The target was a YopX family protein from Lactobacillales.

Target sequence: MATMIKFRAWNGYRKIMADYVSAIQNGDTQGTPSSVNVIVDGKNETWDIKNDDVELLKFTGLKDMNGKDIYEGDILENRKYRSTVKFANGKFLADVVGTISRFDLIGETHGSKVIGNVHQNPEISEE

Starting minibinder sequence: SKLSFEEKAKKVISKIKKYSGEDISLESAKEMVELTDYVREKNADPKKDDNKFPGAIFVDKDGGPGDVIVFPKEGMSVEEQKEEIDRILASR

Structure prediction before any mutation:
Amino acid sequence: MATMIKFRAWNGYRKIMADYVSAIQNGDTQGTPSSVNVIVDGKNETWDIKNDDVELLKFTGLKDMNGKDIYEGDILENRKYRSTVKFANGKFLADVVGTISRFDLIGETHGSKVIGNVHQNPEISEE
Amino acid sequence: SKLSFEEKAKKVISKIKKYSGEDISLESAKEMVELTDYVREKNADPKKDDNKFPGAIFVDKDGGPGDVIVFPKEGMSVEEQKEEIDRILASR
């Protein structure tokens, strides 16, 4: 089964999110990204990962309860708590805000909705 | 000297595994190679050095597919995406 590979990109210098990454460039042959090509407001731009403080945010392959794509860094909300989406130990996790609890993301999707992300909405992930 | 199409696709599979942790199909990787080669061809024309393709960072001298990976856009065929690339270049 083919998995859709896509990313969002956060520009930490400009404080803006690109919802689409069209290309990744490497500065060397070791596969470490040096820059990304993004679409912002219908325009193509190239962001330097180091100089623009860029963070690539992976699509998790999962959708929230409303069918919205879940990305790394997203904030989820269910009836009981909020969590942040992280990638660790080869899988995506939901880290419950204000606690040490972390759950496998796949078990959180049915009852949770995306309400923002830690980059654009840092206040939502605070207690 | 130059990588075959299949060798390029295998390098893309390896890089996507590194970037995302995902194993992608050979078919998906070949789509990425096709788009990447198209972009490289457009950027390699010396007579167009006064225009930039969006994302126009000069590739490494080695020029392998692992230097640039162009991702297919959801809901758009490879051919439609090439047409979009052409329109962007023509608008400069």

All structures and binding outcomes described here were computed, and none came from an assay.

With the starting design as the template, p.Ile69Phe plus p.Phe71Gly lowered predicted affinity. In the binder's first strand, Ile69 had paired backbones with target Ile24, while Phe71 had paired with target Ser22 and rested against Ile5, Phe7, Ala23 and Ile24. The variant could not be placed reliably. Glycine probably left that hydrophobic patch uncovered and loosened the strand, although the substitutions were not tested separately.

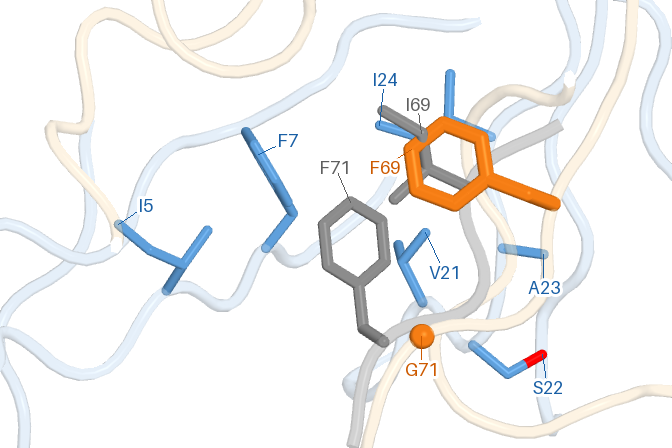
Binder p.Ile69Phe and p.Phe71Gly on the earlier pose near target Ile5, Phe7 and Ile24, with old side chains gray, new ones orange and target residues blue. Here and below, any dashes link polar atoms that lie close in one sampled model; some don't hold up in repeat predictions, and the text doesn't count them.

The short version for p.Glu22Tyr: likely no change in binding. In this binder loop, glutamate had touched target Ile5. Tyrosine also reached target Lys58 and Phe92 and hydrogen-bonded to the Phe59 backbone. However, the pose shifted and binder Ile16 left target Ile5, perhaps cancelling the gain. The template was retained.

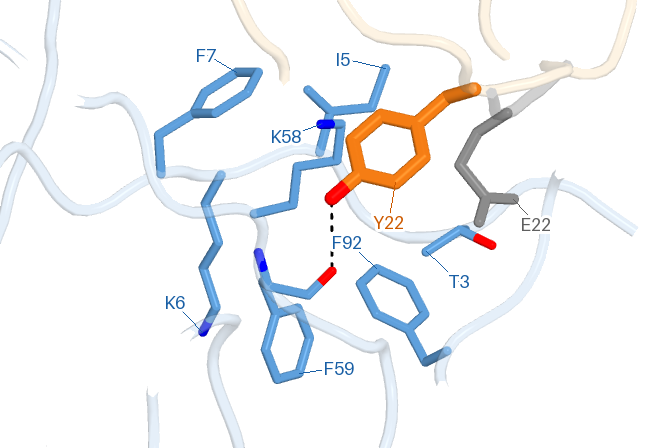
Binder p.Glu22Tyr with target Ile5, Lys58, Phe59 and Phe92.

The next step combined p.Ile57Val and p.Phe71Tyr. Predicted verdict: an impaired binder. Ile57, in a binder loop, had made no lasting target contact, and the variant's pose was uncertain. A hydroxyl at position 71 may have been costly to bury among the target's nonpolar side chains, but valine could also have disturbed the binder's own packing.

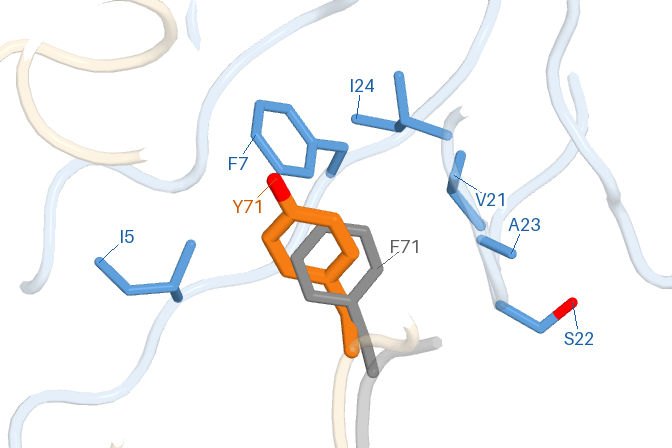
Binder p.Phe71Tyr with target Ile5, Phe7, Ala23 and Ile24.

Placed in the template, p.Ser20Asn left predicted binding about where it was. At the end of the binder's first helix, serine had only grazed target Ile5 and Lys58. Asparagine met target Met4 in a different pose, apparently an even exchange, and was not kept.

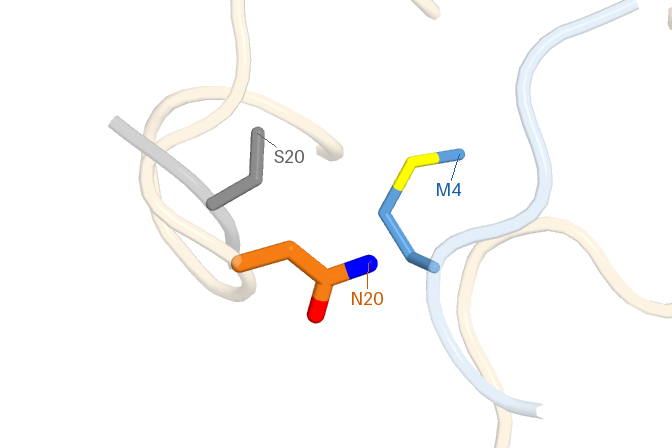
Binder p.Ser20Asn near target Met4, with the old binder overlaid on the new pose.

Relative to the template, p.Phe71Gln with p.Pro72Tyr reduced predicted affinity. No dependable pose emerged. Polar glutamine was plausibly a poor replacement for the ring covering target Ile5 and Phe7. Losing binder Pro72, which had just brushed target Tyr20, may also have relaxed the loop after the strand.

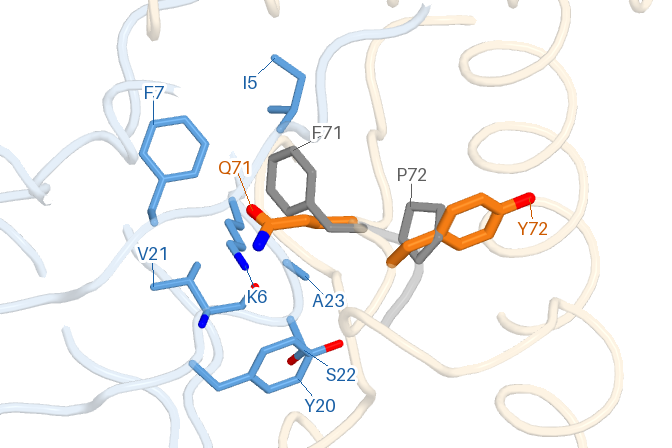
Binder p.Phe71Gln and p.Pro72Tyr on the earlier pose, near target Ile5, Phe7 and Tyr20.

In short, p.Glu74Val likely worsened binding. The binder's loop glutamate had lain against target Met4 and formed a salt bridge with Lys6, despite the nearby negative charge of target Asp69. Valine could not supply that ion pair, and the variant had no reliable placement, suggesting that the attraction had outweighed the repulsion.

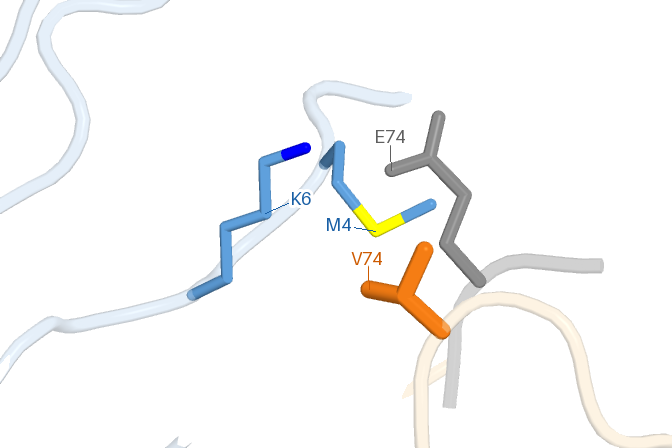
Binder p.Glu74Val on the earlier pose, near target Met4 and Lys6.

For p.Tyr19Trp, the computed verdict was an improved binder. Tyrosine in the first helix had contacted target Ile24 and Pro33 and hydrogen-bonded to Asn26. Tryptophan lay against all three and bonded to the backbone of target Gly31. Binder Lys15 gained a hydrogen bond to target Asn26, and binder Ser20 settled against target Lys58. The larger indole seemed to fill the site better while still offering a hydrogen-bond donor. This variant became the template.

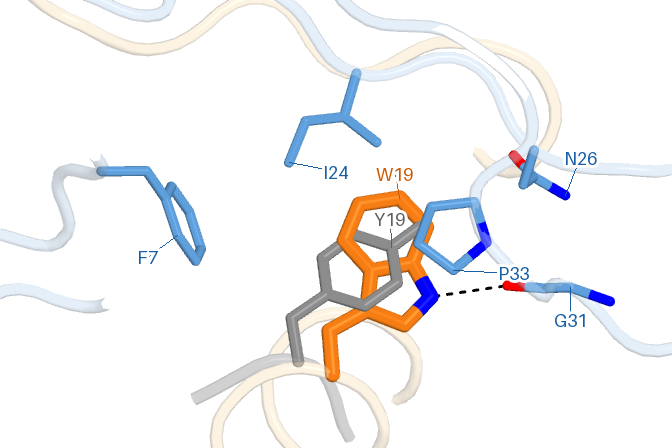
Binder p.Tyr19Trp with target Ile24, Asn26, Gly31 and Pro33.

Introducing p.Ile88Thr left modelled binding essentially unchanged. Isoleucine in the binder's third helix had touched target Asn44, whereas threonine found no steady partner, and binder Ser20 lost target Lys58. Neither contact appeared to contribute much. The template kept Ile88.

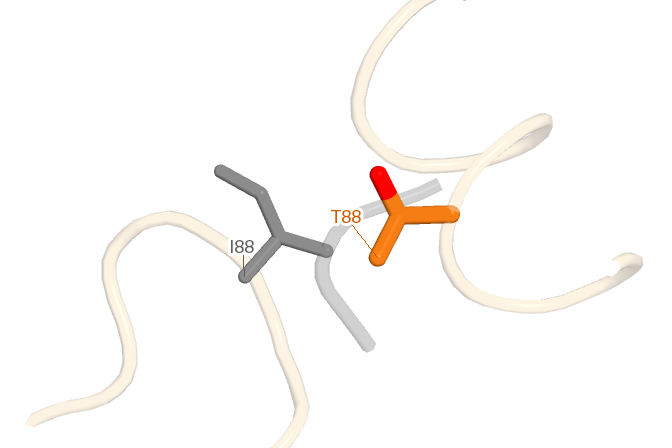
Binder p.Ile88Thr, with no target residue close enough to draw.

With the template as the baseline, p.Phe71Arg and p.Lys73Glu sharply lowered predicted affinity. The complex could not be modelled with confidence. Arginine would have brought a charge to the hydrophobic patch around target Phe7, while glutamate reversed the charge of a loop residue that had leaned on target Tyr20. Either could have contributed.

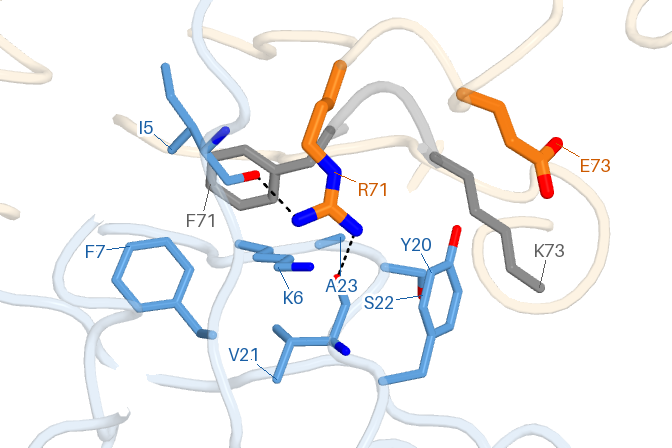
Binder p.Phe71Arg and p.Lys73Glu with target Ile5, Phe7 and Tyr20.

The short version for p.Glu22Met with p.Asn51Glu: likely better binding. Binder position 22 moved from target Ile5 to Lys58, while loop position 51 had no steady target contact before or after. Binder Trp19 gained target Phe7 and Leu56, and binder Phe71 gained target Val21, although hydrogen bonds from binder Lys15, Lys18 and Trp19 disappeared. Flexible methionine may have allowed closer nonpolar packing than glutamate or rigid tyrosine, but its effect was not isolated. Both substitutions were carried forward.

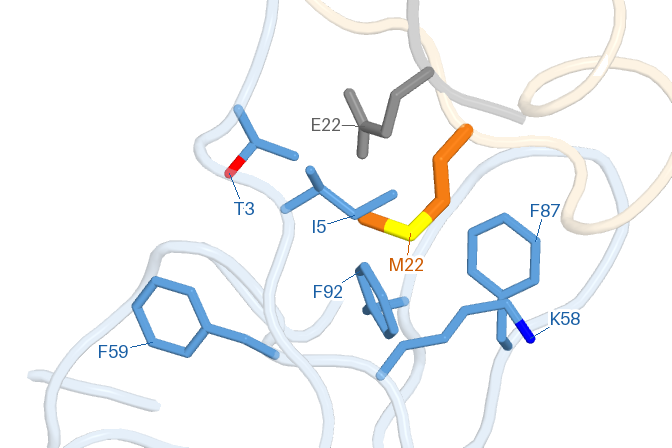
Binder p.Glu22Met with target Ile5, Lys58, Phe87 and Phe92.

The next step was p.Ile24Phe. Predicted verdict: an improved binder. Both side chains contacted target Ile5 from the binder loop, but the broader ring may have reseated the adjoining helix. Binder Trp19 returned to target Asn26 and its Gly31 hydrogen bond, leaving Phe7 and Leu56. Binder Ser20 picked up target Phe7, while binder Ile16 lost target Ile5. Phe24 entered the template.

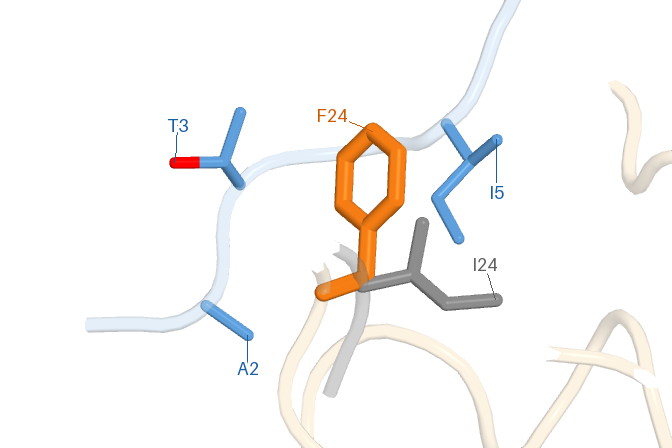
Binder p.Ile24Phe with target Ala2, Thr3 and Ile5.

Placed in that template, p.Glu27Ile shifted predicted binding very unfavorably. Glutamate in the binder's second helix had touched only target Ala2, and the variant yielded no trustworthy pose. That small contact did not explain so large a loss.

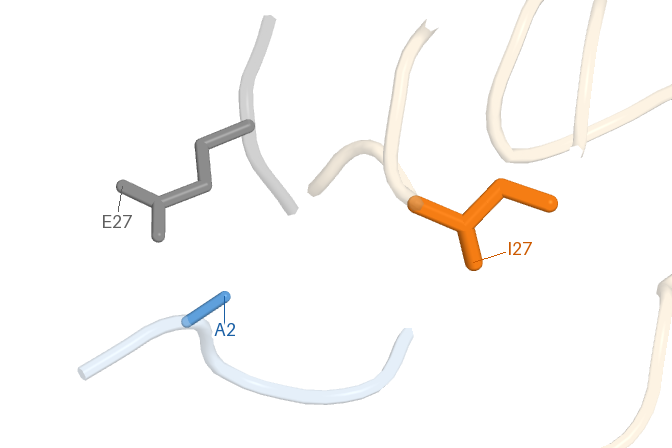
Binder p.Glu27Ile on the earlier pose, near target Ala2.

Against the same template, p.Trp19Tyr plus p.Met22Val greatly reduced predicted affinity. Binder Met22 had by then nestled among target Phe7, Lys58, Phe87 and Phe92, which short, branched valine probably could not span. Tyrosine also removed the indole that had bonded to target Gly31. With the pose unresolved and both changed together, their shares of the loss were unknown.

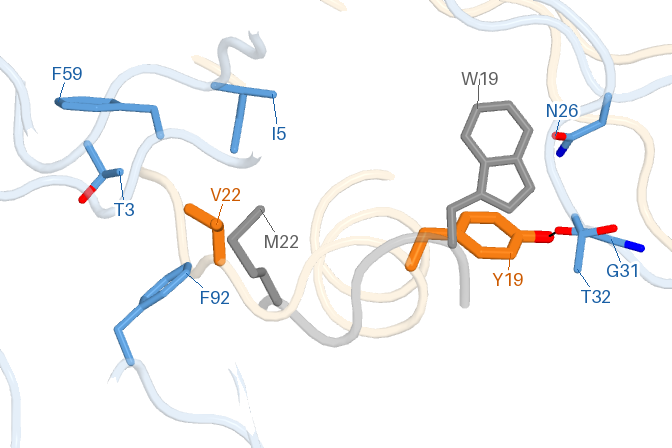
Binder p.Trp19Tyr and p.Met22Val with target Asn26, Gly31 and Phe92.

In brief, p.Glu74Arg with p.Ile88Phe likely made binding much worse. No convincing placement was found. Arginine might have suited target Asp69, but would have replaced the salt bridge to target Lys6 with repulsion. Binder Ile88 had only skimmed target Asn44, though a bulky ring there could have caused problems of its own.

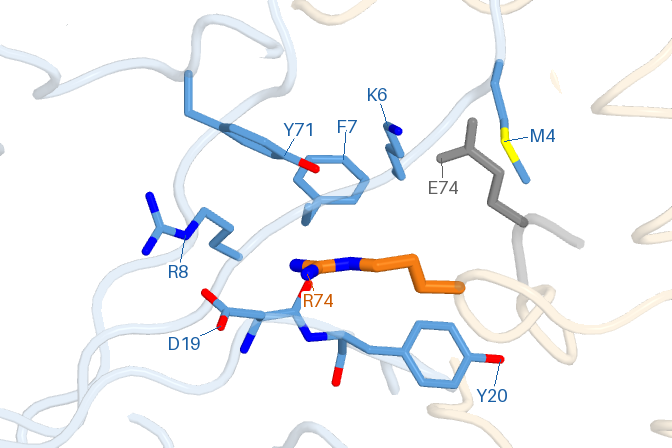
Binder p.Glu74Arg on the earlier pose, near target Met4, Lys6 and Arg8.

For p.Ile16Leu with p.Ser20Thr, the computed verdict was an improved binder. In the first helix, Leu16 reached target Phe7 where isoleucine had lacked a stable contact, and Thr20 retained target Phe7 but not Lys58. Binder Met22 gave up Phe7, and binder Phe71 lost its packing against target Ser22. Leucine's different branching and threonine's extra methyl may together have fitted the target's ring better. Both joined the template.

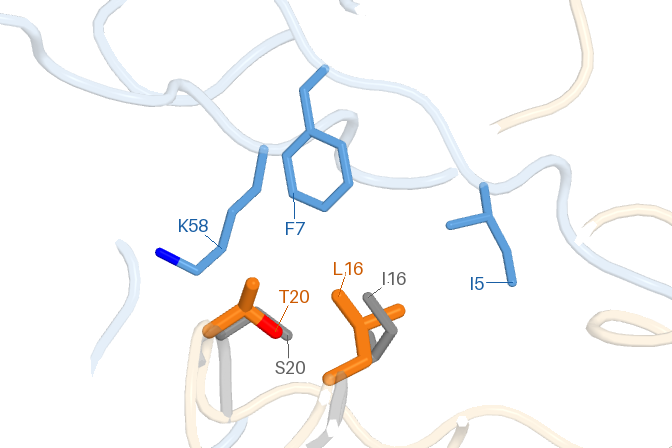
Binder p.Ile16Leu and p.Ser20Thr with target Ile5, Phe7 and Lys58.

Adding p.Asp50Asn and p.Val68Tyr moved modelled binding in a strongly unfavorable direction. Binder loop position 50 had no persistent target contact in either form, and strand position 68 still touched target Gln25. The pose shifted, with binder Lys18 bonding to the target Gln30 backbone and binder Thr20 meeting target Lys58. Bulky tyrosine may have strained the strand pairing, but the contacts did not account for the loss.

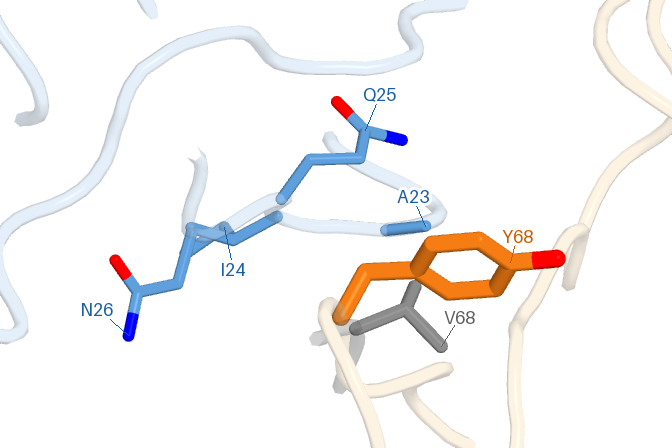
Binder p.Val68Tyr with target Ala23, Ile24, Gln25 and Asn26.

Compared with the template, p.Phe58Tyr kept predicted affinity near baseline. This binder loop residue hydrogen-bonded to target Gln25 through its backbone in both versions, so the added hydroxyl presumably had little to offer. It was not adopted.

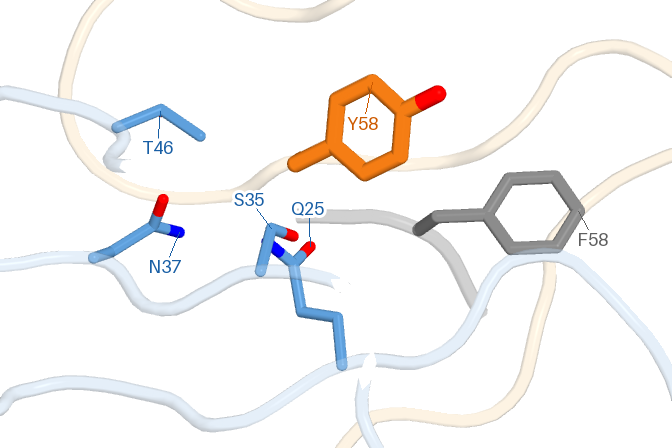
Binder p.Phe58Tyr near target Gln25, Ser35, Asn37 and Thr46, with the old binder overlaid on the new pose.

The best design carried p.Ile16Leu, p.Tyr19Trp, p.Ser20Thr, p.Glu22Met, p.Ile24Phe and p.Asn51Glu. It was predicted to bind far better than the starting design, with a confidently modelled interface.

Final sequence: SKLSFEEKAKKVISKLKKWTGMDFSLESAKEMVELTDYVREKNADPKKDDEKFPGAIFVDKDGGPGDVIVFPKEGMSVEEQKEEIDRILASR

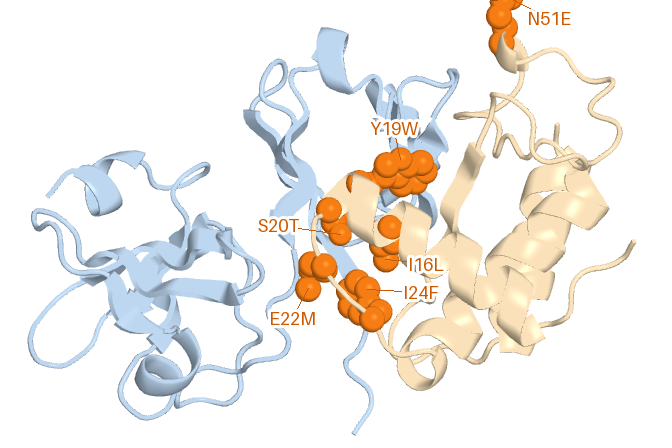
The final complex, with the target pale blue, the binder pale orange and side chains that differ from the start as orange spheres.

Overall, the predictions favored a binder that paired a strand with the target and covered the neighboring hydrophobic surface. Binder Asp67, Ile69 and Phe71 made backbone hydrogen bonds with target Asn26, Ile24 and Ser22, and the Phe71 ring lay over target Ile5 and Phe7. Single substitutions supported tryptophan at binder position 19 against target Ile24 and Pro33, phenylalanine at binder position 24 against target Ile5, and an acidic side chain at binder position 74 facing target Lys6. Paired substitutions supported binder Leu16 and Thr20 around target Phe7, and a long, flexible, nonpolar side chain at binder position 22 reaching target Lys58, Phe87 and Phe92.

The predictions disfavored isoleucine in place of binder Glu27, loss of the negative charge at position 74, and the pair that put tyrosine at position 68. They also disfavored every variant lacking Phe71, although each carried a second substitution. The isolated changes at binder positions 58 and 88 offered no predicted benefit, and additional contacts alone were no assurance of one, particularly when the pose moved.